The surface this antibody covers is a patchwork of loops, short helical stretches and a little strand, rich in acidic side chains. Between the charges lie exposed backbone groups and nonpolar spots formed by tryptophan, tyrosine, proline and methionine. It belongs to a DUF7716 domain-containing protein from Pseudomonas, and the binder is an Fv, the paired variable domains of a heavy and a light chain.

Target sequence, possibly one domain of the protein: MKTYSIREVLEDIHVMPDSWFYLPDAPWTLDTRGAFSLDSRDFPPESTDYLPPQVASDGWKETLDTPMIEDVISNANQQLRGGATVEDCFEAFKFYYENDAFKVF

Starting antibody: VH: QVQLVQSGAEVKKPGSSVKVSCKASGYNFTHRDIHWVRQAPGQGLEWIGVINPEDGETAYNQKFKGRATITADKSTSTAYMELSSLRSEDTAVYYCARARSSRSSLGGGFSVWGQGTLVTVSS VL: QIQLTQSPSSLSASVGDRVTITCSASSSVQFIYWYQQKPGKAPKAWIYKTSNVQSGVPSRFSGSGSGTDYTLTISSLQPEDFATYYCQQASEDDNTFGGGTKVEIK

Predicted complex (target, then binder):
């Protein structure tokens, strides 16, 4: 599966796959690479072929899905005068992953 | 915080209807399905149905088809479940729950639950 | 409709015991979800997609399984683990819960 840096995902979310984003264990940087899964509904119930191969090889874990990442970015932009930087969006992404809630800036 | 806040407890007579509300906050309401689940006193959990708030598409447990109506109001980020022709066996705590996945009901489990609404049906 | 059978329906165990709860599906499912419910409270998401432990859940909890047979394990039971645990599956507009397993501390 194609990999993307967290920076690429946060800057270009509208062209990303509509799926779950998988990352290695924390800590992360904007250069940390992840991958989106395929649709699990296209596979037999016991199959893991929808997952990035790095789940099995490197212990990558599910984080947020595409609509939730879009919401994190949109929420940060609404809070910050002049819009959020990619660094602001990254802090908001990490906060949402850890807290299941939008970061308050 | 992602939260689902439900309307207060209700006491109803047999044959009447009840409409329970579930107000969502902390996320984009249209991006996750809302499910309804009930629990009779001392009993397990029973799925009622689901709504996709984006397009209003619903699906129901066959047991409740014809009596349950699930709706959503995007402008208030609120889902509703109405149960008609109430009987004493409908006495239960009714929960709304947000789907974990943005995909259809096959996307599975529930990440956040409302606090529950006790509906008591008695004559 | 897929049926989920949880076993045992209740158990009583000592602090520090290893506890295993099973969830058996009437036909193969892709994922099982686990919920913890304390008396008078709403259920809480506990384990998602079979083996992924929810944020804030103690590391003594784990989930495993595939096909029709799934388990929730508590490696060292603690007093705060007193609760009822439910398994759940979702398949084609069919959401089914197991009957629950009540865990009591001796």
């Amino acid at each position: 599966m194609k990999t993307y840096s967290i920076r690429e995902v946060l800057e270009d979310i509208h062209v990303m796959p509509d799926s779950w984003f998988y990352l290695p264990d924390a800590p992360w940087t904007l250069d940390t690479r992840g991958a989106f899964s395929l649709d699990s509904r296209d596979f037999p119930p016991e199959s893991t072929d929808y997952l990035p191969p790095q789940v099995a090889s490197d212990g990558w874990k599910e984080t947020l899905d595409t609509p939730m990442i879009e919401d994190v970015i949109s929420n940060a932009n609404q809070q910050l005068r002049g819009g959020a930087t990619v660094e602001d969006c990254f802090e908001a992404f990490k906060f949402y992953y850890e807290n299941d809630a939008f970061k308050v800036f | 915080q992602v939260q689902l806040v439900q309307s207060g407890a209700e006491v109803k007579k047999p044959g009447s209807s009840v409409k329970v509300s579930c107000k969502a906050s902390g996320y984009n309401f249209t991006h996750r399905d809302i499910h309804w689940v009930r629990q009779a006193p001392g009993q397990g959990l029973e799925w009622i149905g689901v709504i996709n708030p984006e397009d209003g598409e619903t699906a129901y447990n066959q047991k409740f088809k014809g009596r349950a109506t699930i709706t959503a109001d995007k402008s208030t980020s609120t889902a509703y479940m109405e149960l008609s022709s109430l009987r004493s066996e409908d006495t239960a705590v009714y929960y709304c729950a947000r789907a974990r996945s943005s995909r259809s009901s096959l996307g599975g489990g529930f990440s956040v639950w409302g606090q529950g609404t006790l509906v008591t049906v008695s004559s | 409709q897929i049926q989920l059978t949880q076993s045992p329906s209740s158990l009583s165990a000592s602090v520090g015991d290893r506890v295993t709860i099973t969830c058996s599906a009437s036909s193969s499912v892709q994922f099982i979800y686990w919920y913890q419910q304390k008396p008078g409270k709403a259920p809480k998401a506990w384990i998602y997609k079979t083996s992924n432990v929810q944020s804030g859940v103690p590391s003594r909890f784990s989930g495993s399984g595939s096909g029709t047979d799934y388990t929730l394990t508590i490696s060292s039971l603690q007093p705060e683990d007193f609760a009822t645990y439910y398994c759940q599956q979702a398949s084609e507009d069919d959401n089914t819960f197991g009957g629950g397993t009540k865990v009591e501390i001796k």

Every structure here comes from a model, and every effect on binding is predicted from those structures rather than measured. Numbering runs sequentially along each chain, without an antibody scheme. Each round makes substitutions in the best design so far, called the reference, and is compared with it.

Round 1 pairs heavy-chain Y27F with light-chain K49R. The tyrosine only grazes the target's Met68, Tyr96 and Phe102, while the lysine lies against its Glu62 and forms a salt bridge. The predicted effect is strongly negative, and the pair is dropped. The model cannot place the variant reliably, so it is unclear whether the missing hydroxyl or the bulkier charged group is responsible.

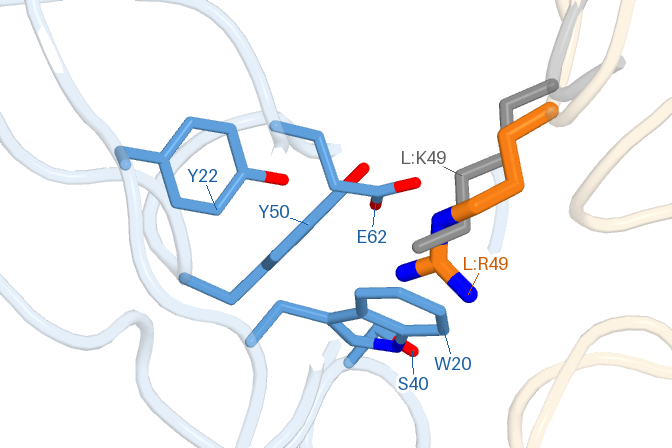
Light-chain K49R near target Trp20, Tyr50 and Glu62, with the old side chain in gray, the new one in orange and target residues in blue. These views use one predicted model apiece and draw its polar contacts as dashes; the text counts only contacts that most of the models share.

Round 2 combines heavy-chain R100K with light-chain Q30K. The arginine rests on target Trp20 and forms a salt bridge with Glu62; the glutamine hydrogen-bonds to target Ser40 and touches Pro45. Together the substitutions are expected to reduce affinity, and neither is kept. No dependable arrangement emerges. Lysine may be a poor stand-in for arginine's flat guanidinium group beside a tryptophan, but either substitution could be the cause.

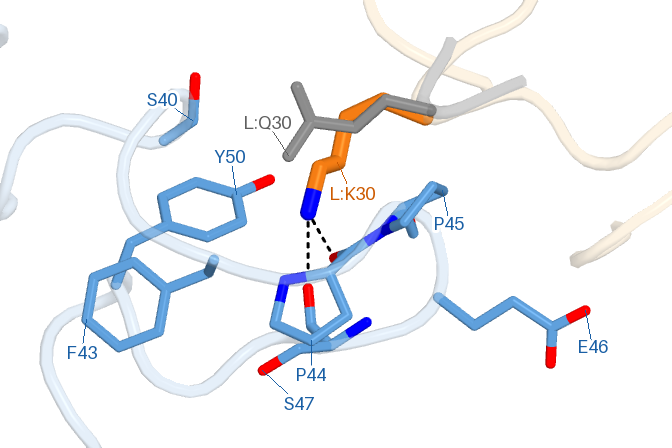
Light-chain Q30K beside target Ser40, Phe43, Pro44 and Pro45.

In round 3, heavy-chain R103L replaces an arginine that hydrogen-bonds to the backbone of target Asp18 and lies against the like-charged Arg41. This is predicted to impair binding, so the arginine stays. Leucine's contacts are uncertain, but losing a polar link may cost more than relieving the repulsion gains.

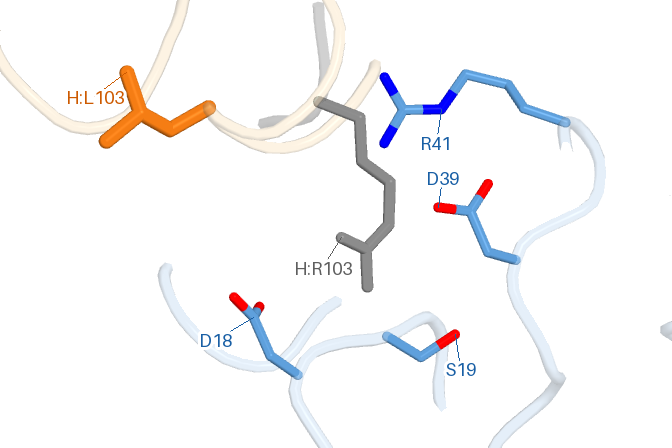
Heavy-chain R103L, overlaid on the reference pose, near target Asp18 and Arg41.

Round 4 tries heavy-chain S101W, at a serine that brushes target Trp20 and Asp65. The predicted effect is negative, and the reference stands. The variant has no well-defined binding mode; one possibility is that this part of the third heavy-chain loop lacks room for a large ring.

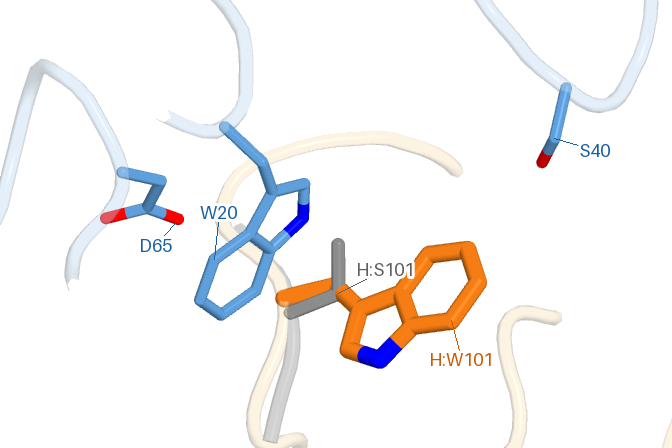
Heavy-chain S101W with target Trp20, Ser40 and Asp65.

Heavy-chain R32I/S101F, in round 5, changes the same serine along with an arginine that forms a salt bridge to target Asp65 and leans on Met68. Affinity is expected to fall sharply, and both are discarded. The new contacts cannot be trusted. Crowding by another aromatic ring would fit the previous round, although removal of the salt bridge could matter as much.

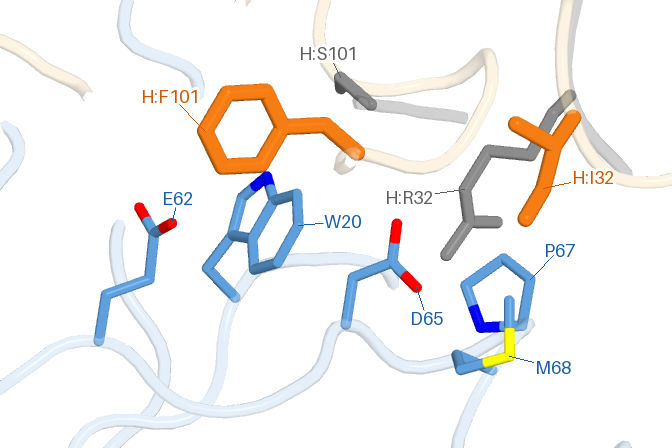
Heavy-chain R32I/S101F among target Trp20, Asp65, Pro67 and Met68.

Round 6 makes light-chain Y48R/K49I. The framework tyrosine just reaches target Glu62, the lysine's salt-bridge partner. The pair is predicted to impair binding and is left behind. With no reliable structure, it is only an inference that a positive charge moved one position along cannot replace the original.

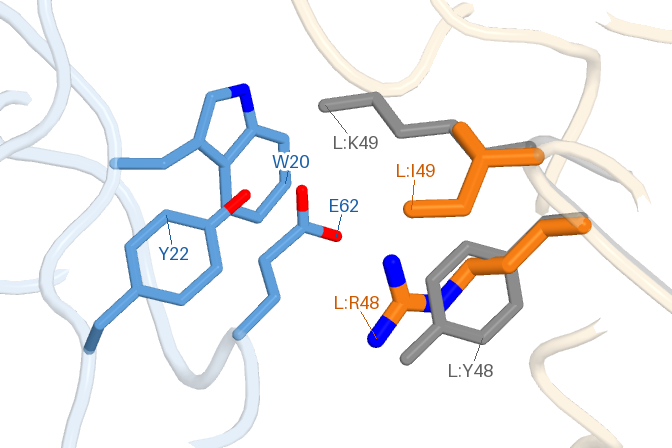
Light-chain Y48R/K49I, overlaid on the reference pose, with target Trp20, Tyr22 and Glu62.

Round 7 introduces light-chain D94T, at an aspartate with no consistent target contact. The substitution is expected to reduce affinity and is not retained. The variant's placement is uncertain, and the contacts do not explain the loss.

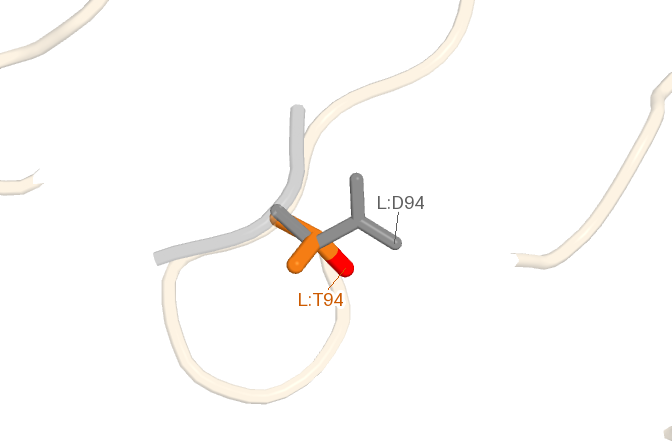
Light-chain D94T, with no target residue near enough to be drawn.

Round 8 joins heavy-chain D33Y to light-chain Q30R. The aspartate has no regular partner on the target, whereas the glutamine engages target Ser40 and Pro45. Predicted binding is essentially unchanged, so the starting design remains the reference. The tyrosine finds no lasting contact either. The arginine hydrogen-bonds to the backbone of target Ser40 and Phe43 and rests on Pro45, but gives up the bond to the Ser40 side chain. This may be an even trade, or the two substitutions may offset each other.

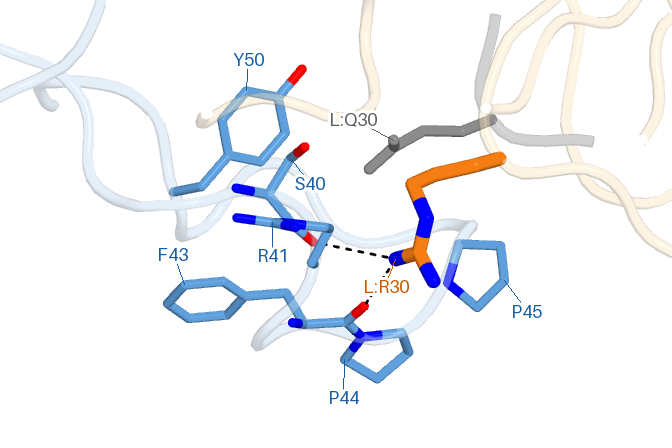
Light-chain Q30R alongside target Ser40, Phe43 and Pro45.

Round 9 tests heavy-chain Y27W/S102K. The tyrosine skims target Met68, Tyr96 and Phe102. The serine sits against target Pro67 and hydrogen-bonds to Asp65 through both backbone and side chain. The predicted effect is negative, and the reference is unchanged. The model offers no clear geometry. Lysine might seem suited to an acidic neighbor, yet it probably cannot copy serine's short-range bond, and the larger tryptophan may also contribute.

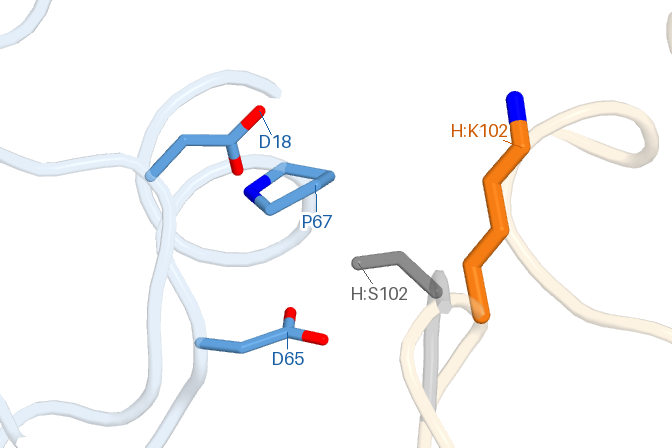
Heavy-chain S102K near target Asp18, Asp65 and Pro67.

In round 10 the substitutions are heavy-chain H31A/S104Y. The histidine contacts target Pro67 and hydrogen-bonds to Asp71, while the serine lightly touches target Arg41. They are predicted to impair binding severely and are set aside. No convincing complex results. Alanine may leave the proline poorly covered, or tyrosine may crowd its surroundings.

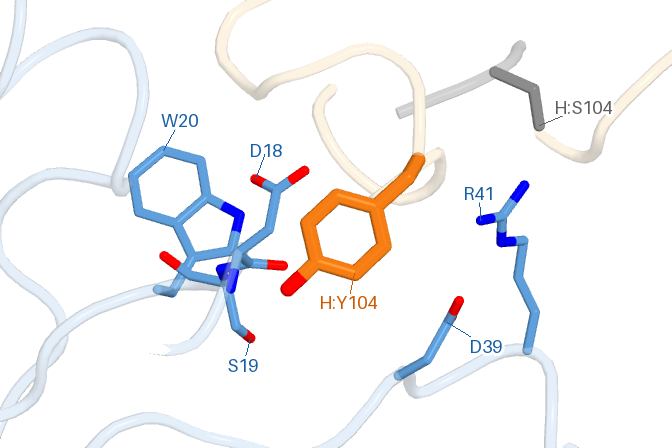
Heavy-chain S104Y, overlaid on the reference pose, near target Asp18, Trp20 and Arg41.

Round 11 makes light-chain Q30F alone, replacing the glutamine that bonds to target Ser40. Reduced affinity is expected, and glutamine is retained. The ring's position is unresolved, but its inability to donate hydrogen bonds is a plausible cause.

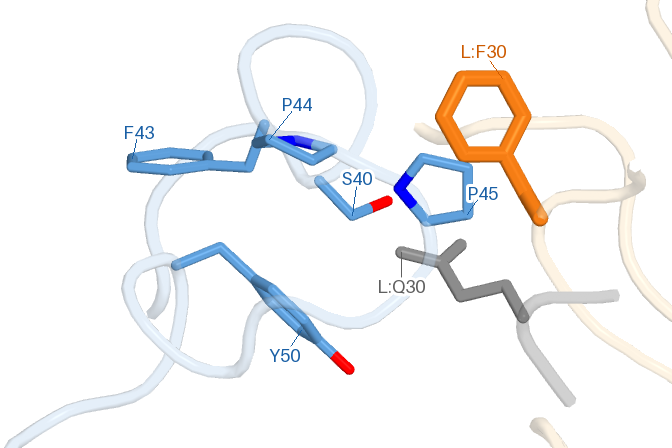
Light-chain Q30F with target Ser40, Phe43, Pro45 and Tyr50.

Round 12 takes the same Ser40-binding glutamine and makes light-chain Q30N. Again the predicted effect is negative, and the substitution is dropped. There are no dependable new contacts to inspect. Asparagine keeps the amide but is one carbon shorter, which suggests that reach matters here as well as polarity.

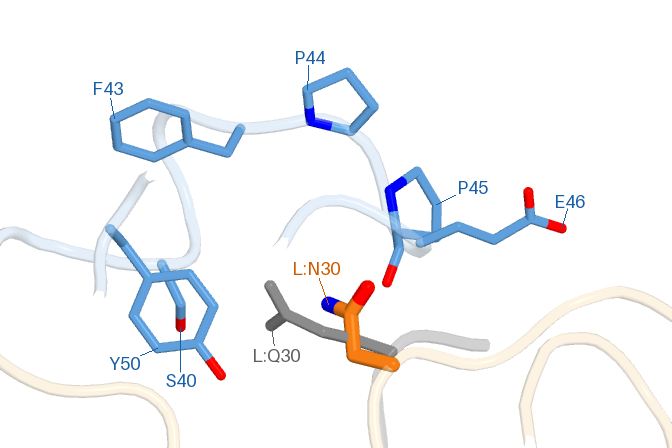
Light-chain Q30N with target Ser40, Pro45 and Glu46.

Round 13 makes heavy-chain H31I, at the histidine that touches target Pro67 and bonds to Asp71. This is predicted to improve binding, and the variant becomes the reference. Isoleucine loses that hydrogen bond but nestles against both Pro67 and Met68, a nonpolar patch on a target helix that probably suits a branched hydrocarbon.

Elsewhere, the backbone of heavy-chain Leu106 gains a hydrogen bond to target Trp20. Heavy-chain Arg32 leaves target Met68, and light-chain Ser28 loses its hydrogen bond to target Glu46.

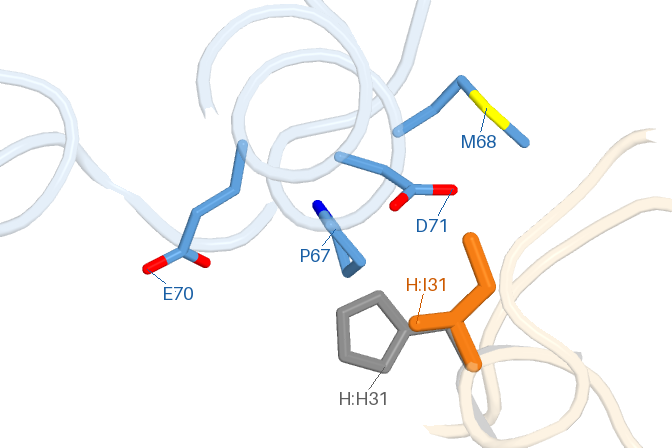
Heavy-chain H31I beside target Pro67, Met68 and Asp71.

Round 14 applies heavy-chain R103L to the new reference, in which the arginine makes only glancing contact with target Arg41. The substitution is expected to reduce affinity greatly and is rejected. The variant cannot be positioned with confidence, and so faint a contact does not explain so large a loss. Positive charge may simply be useful near this acidic surface.

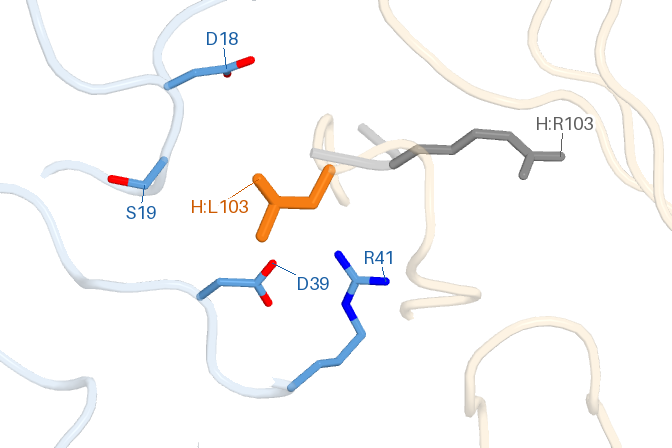
Heavy-chain R103L with target Asp18, Asp39 and Arg41.

Round 15 combines heavy-chain G108D with light-chain Q30R. The glycine has no persistent target contact, and the glutamine touches and hydrogen-bonds to target Ser40. The predicted effect is strongly positive, and both are carried forward. The aspartate merely brushes target Trp20. The arginine lies along target Ser40 and Pro45 and hydrogen-bonds to the backbone of Ser40, Phe43 and Pro44, a loop whose carbonyls plausibly suit a long side chain rich in donors.

Other contacts shift too. Heavy-chain Gly26 gains a backbone-to-backbone bond with target Phe102, and heavy-chain Val2 meets target Ala101. Heavy-chain Arg32 returns to target Met68 but loses its salt bridge to Asp65, while the backbone bonds from heavy-chain Asn28 and Leu106 to target Asp71 and Trp20 disappear. Neither substitution can take sole credit, especially as Q30R brought no net gain in different company in round 8.

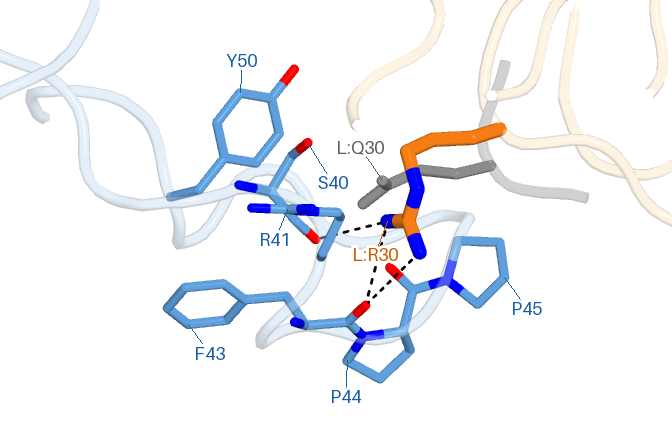
Light-chain Q30R with target Ser40, Phe43, Pro44 and Pro45.

The best design overall carries heavy-chain H31I/G108D and light-chain Q30R. It is predicted to bind far better than the starting antibody, with moderate confidence in the modelled interface.

Its sequence: VH: QVQLVQSGAEVKKPGSSVKVSCKASGYNFTIRDIHWVRQAPGQGLEWIGVINPEDGETAYNQKFKGRATITADKSTSTAYMELSSLRSEDTAVYYCARARSSRSSLGDGFSVWGQGTLVTVSS VL: QIQLTQSPSSLSASVGDRVTITCSASSSVRFIYWYQQKPGKAPKAWIYKTSNVQSGVPSRFSGSGSGTDYTLTISSLQPEDFATYYCQQASEDDNTFGGGTKVEIK

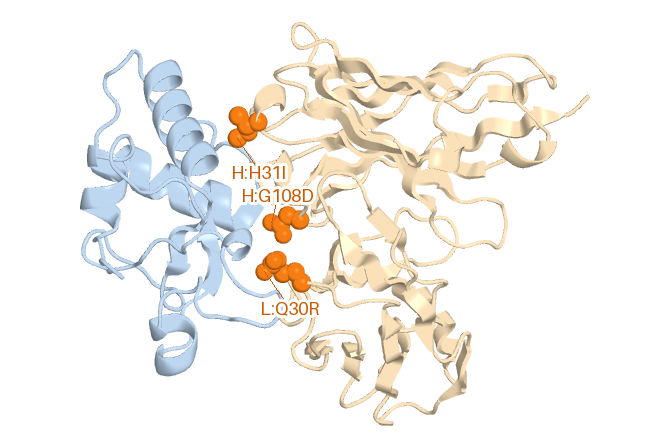
The whole final complex, with the target in pale blue, the antibody in pale orange and the side chains of heavy-chain H31I/G108D and light-chain Q30R as orange spheres.

For this target, the predictions favor a substantial nonpolar side chain at heavy-chain position 31, covering target Pro67 and Met68. At light-chain position 30 they favor a long hydrogen-bond donor facing the target backbone from Ser40 to Pro44, with arginine doing best alongside heavy-chain Ile31 and Asp108.

They also favor keeping basic residues opposite the target's acids. In the final model, heavy-chain Arg100 and light-chain Lys49 pair with target Glu62, heavy-chain Arg32 and Arg98 with target Asp100, and heavy-chain Arg103 with target Asp18. Small serines at heavy-chain positions 101 and 102 fit against target Trp20, Asp65 and Pro67.

The clearest things to avoid, according to the single substitutions, are tryptophan at heavy-chain 101, leucine at heavy-chain 103, phenylalanine or asparagine at light-chain 30, and threonine at light-chain 94. Even exchanging lysine and arginine around target Glu62 looks risky in these predictions, though those swaps were only tested together with other substitutions.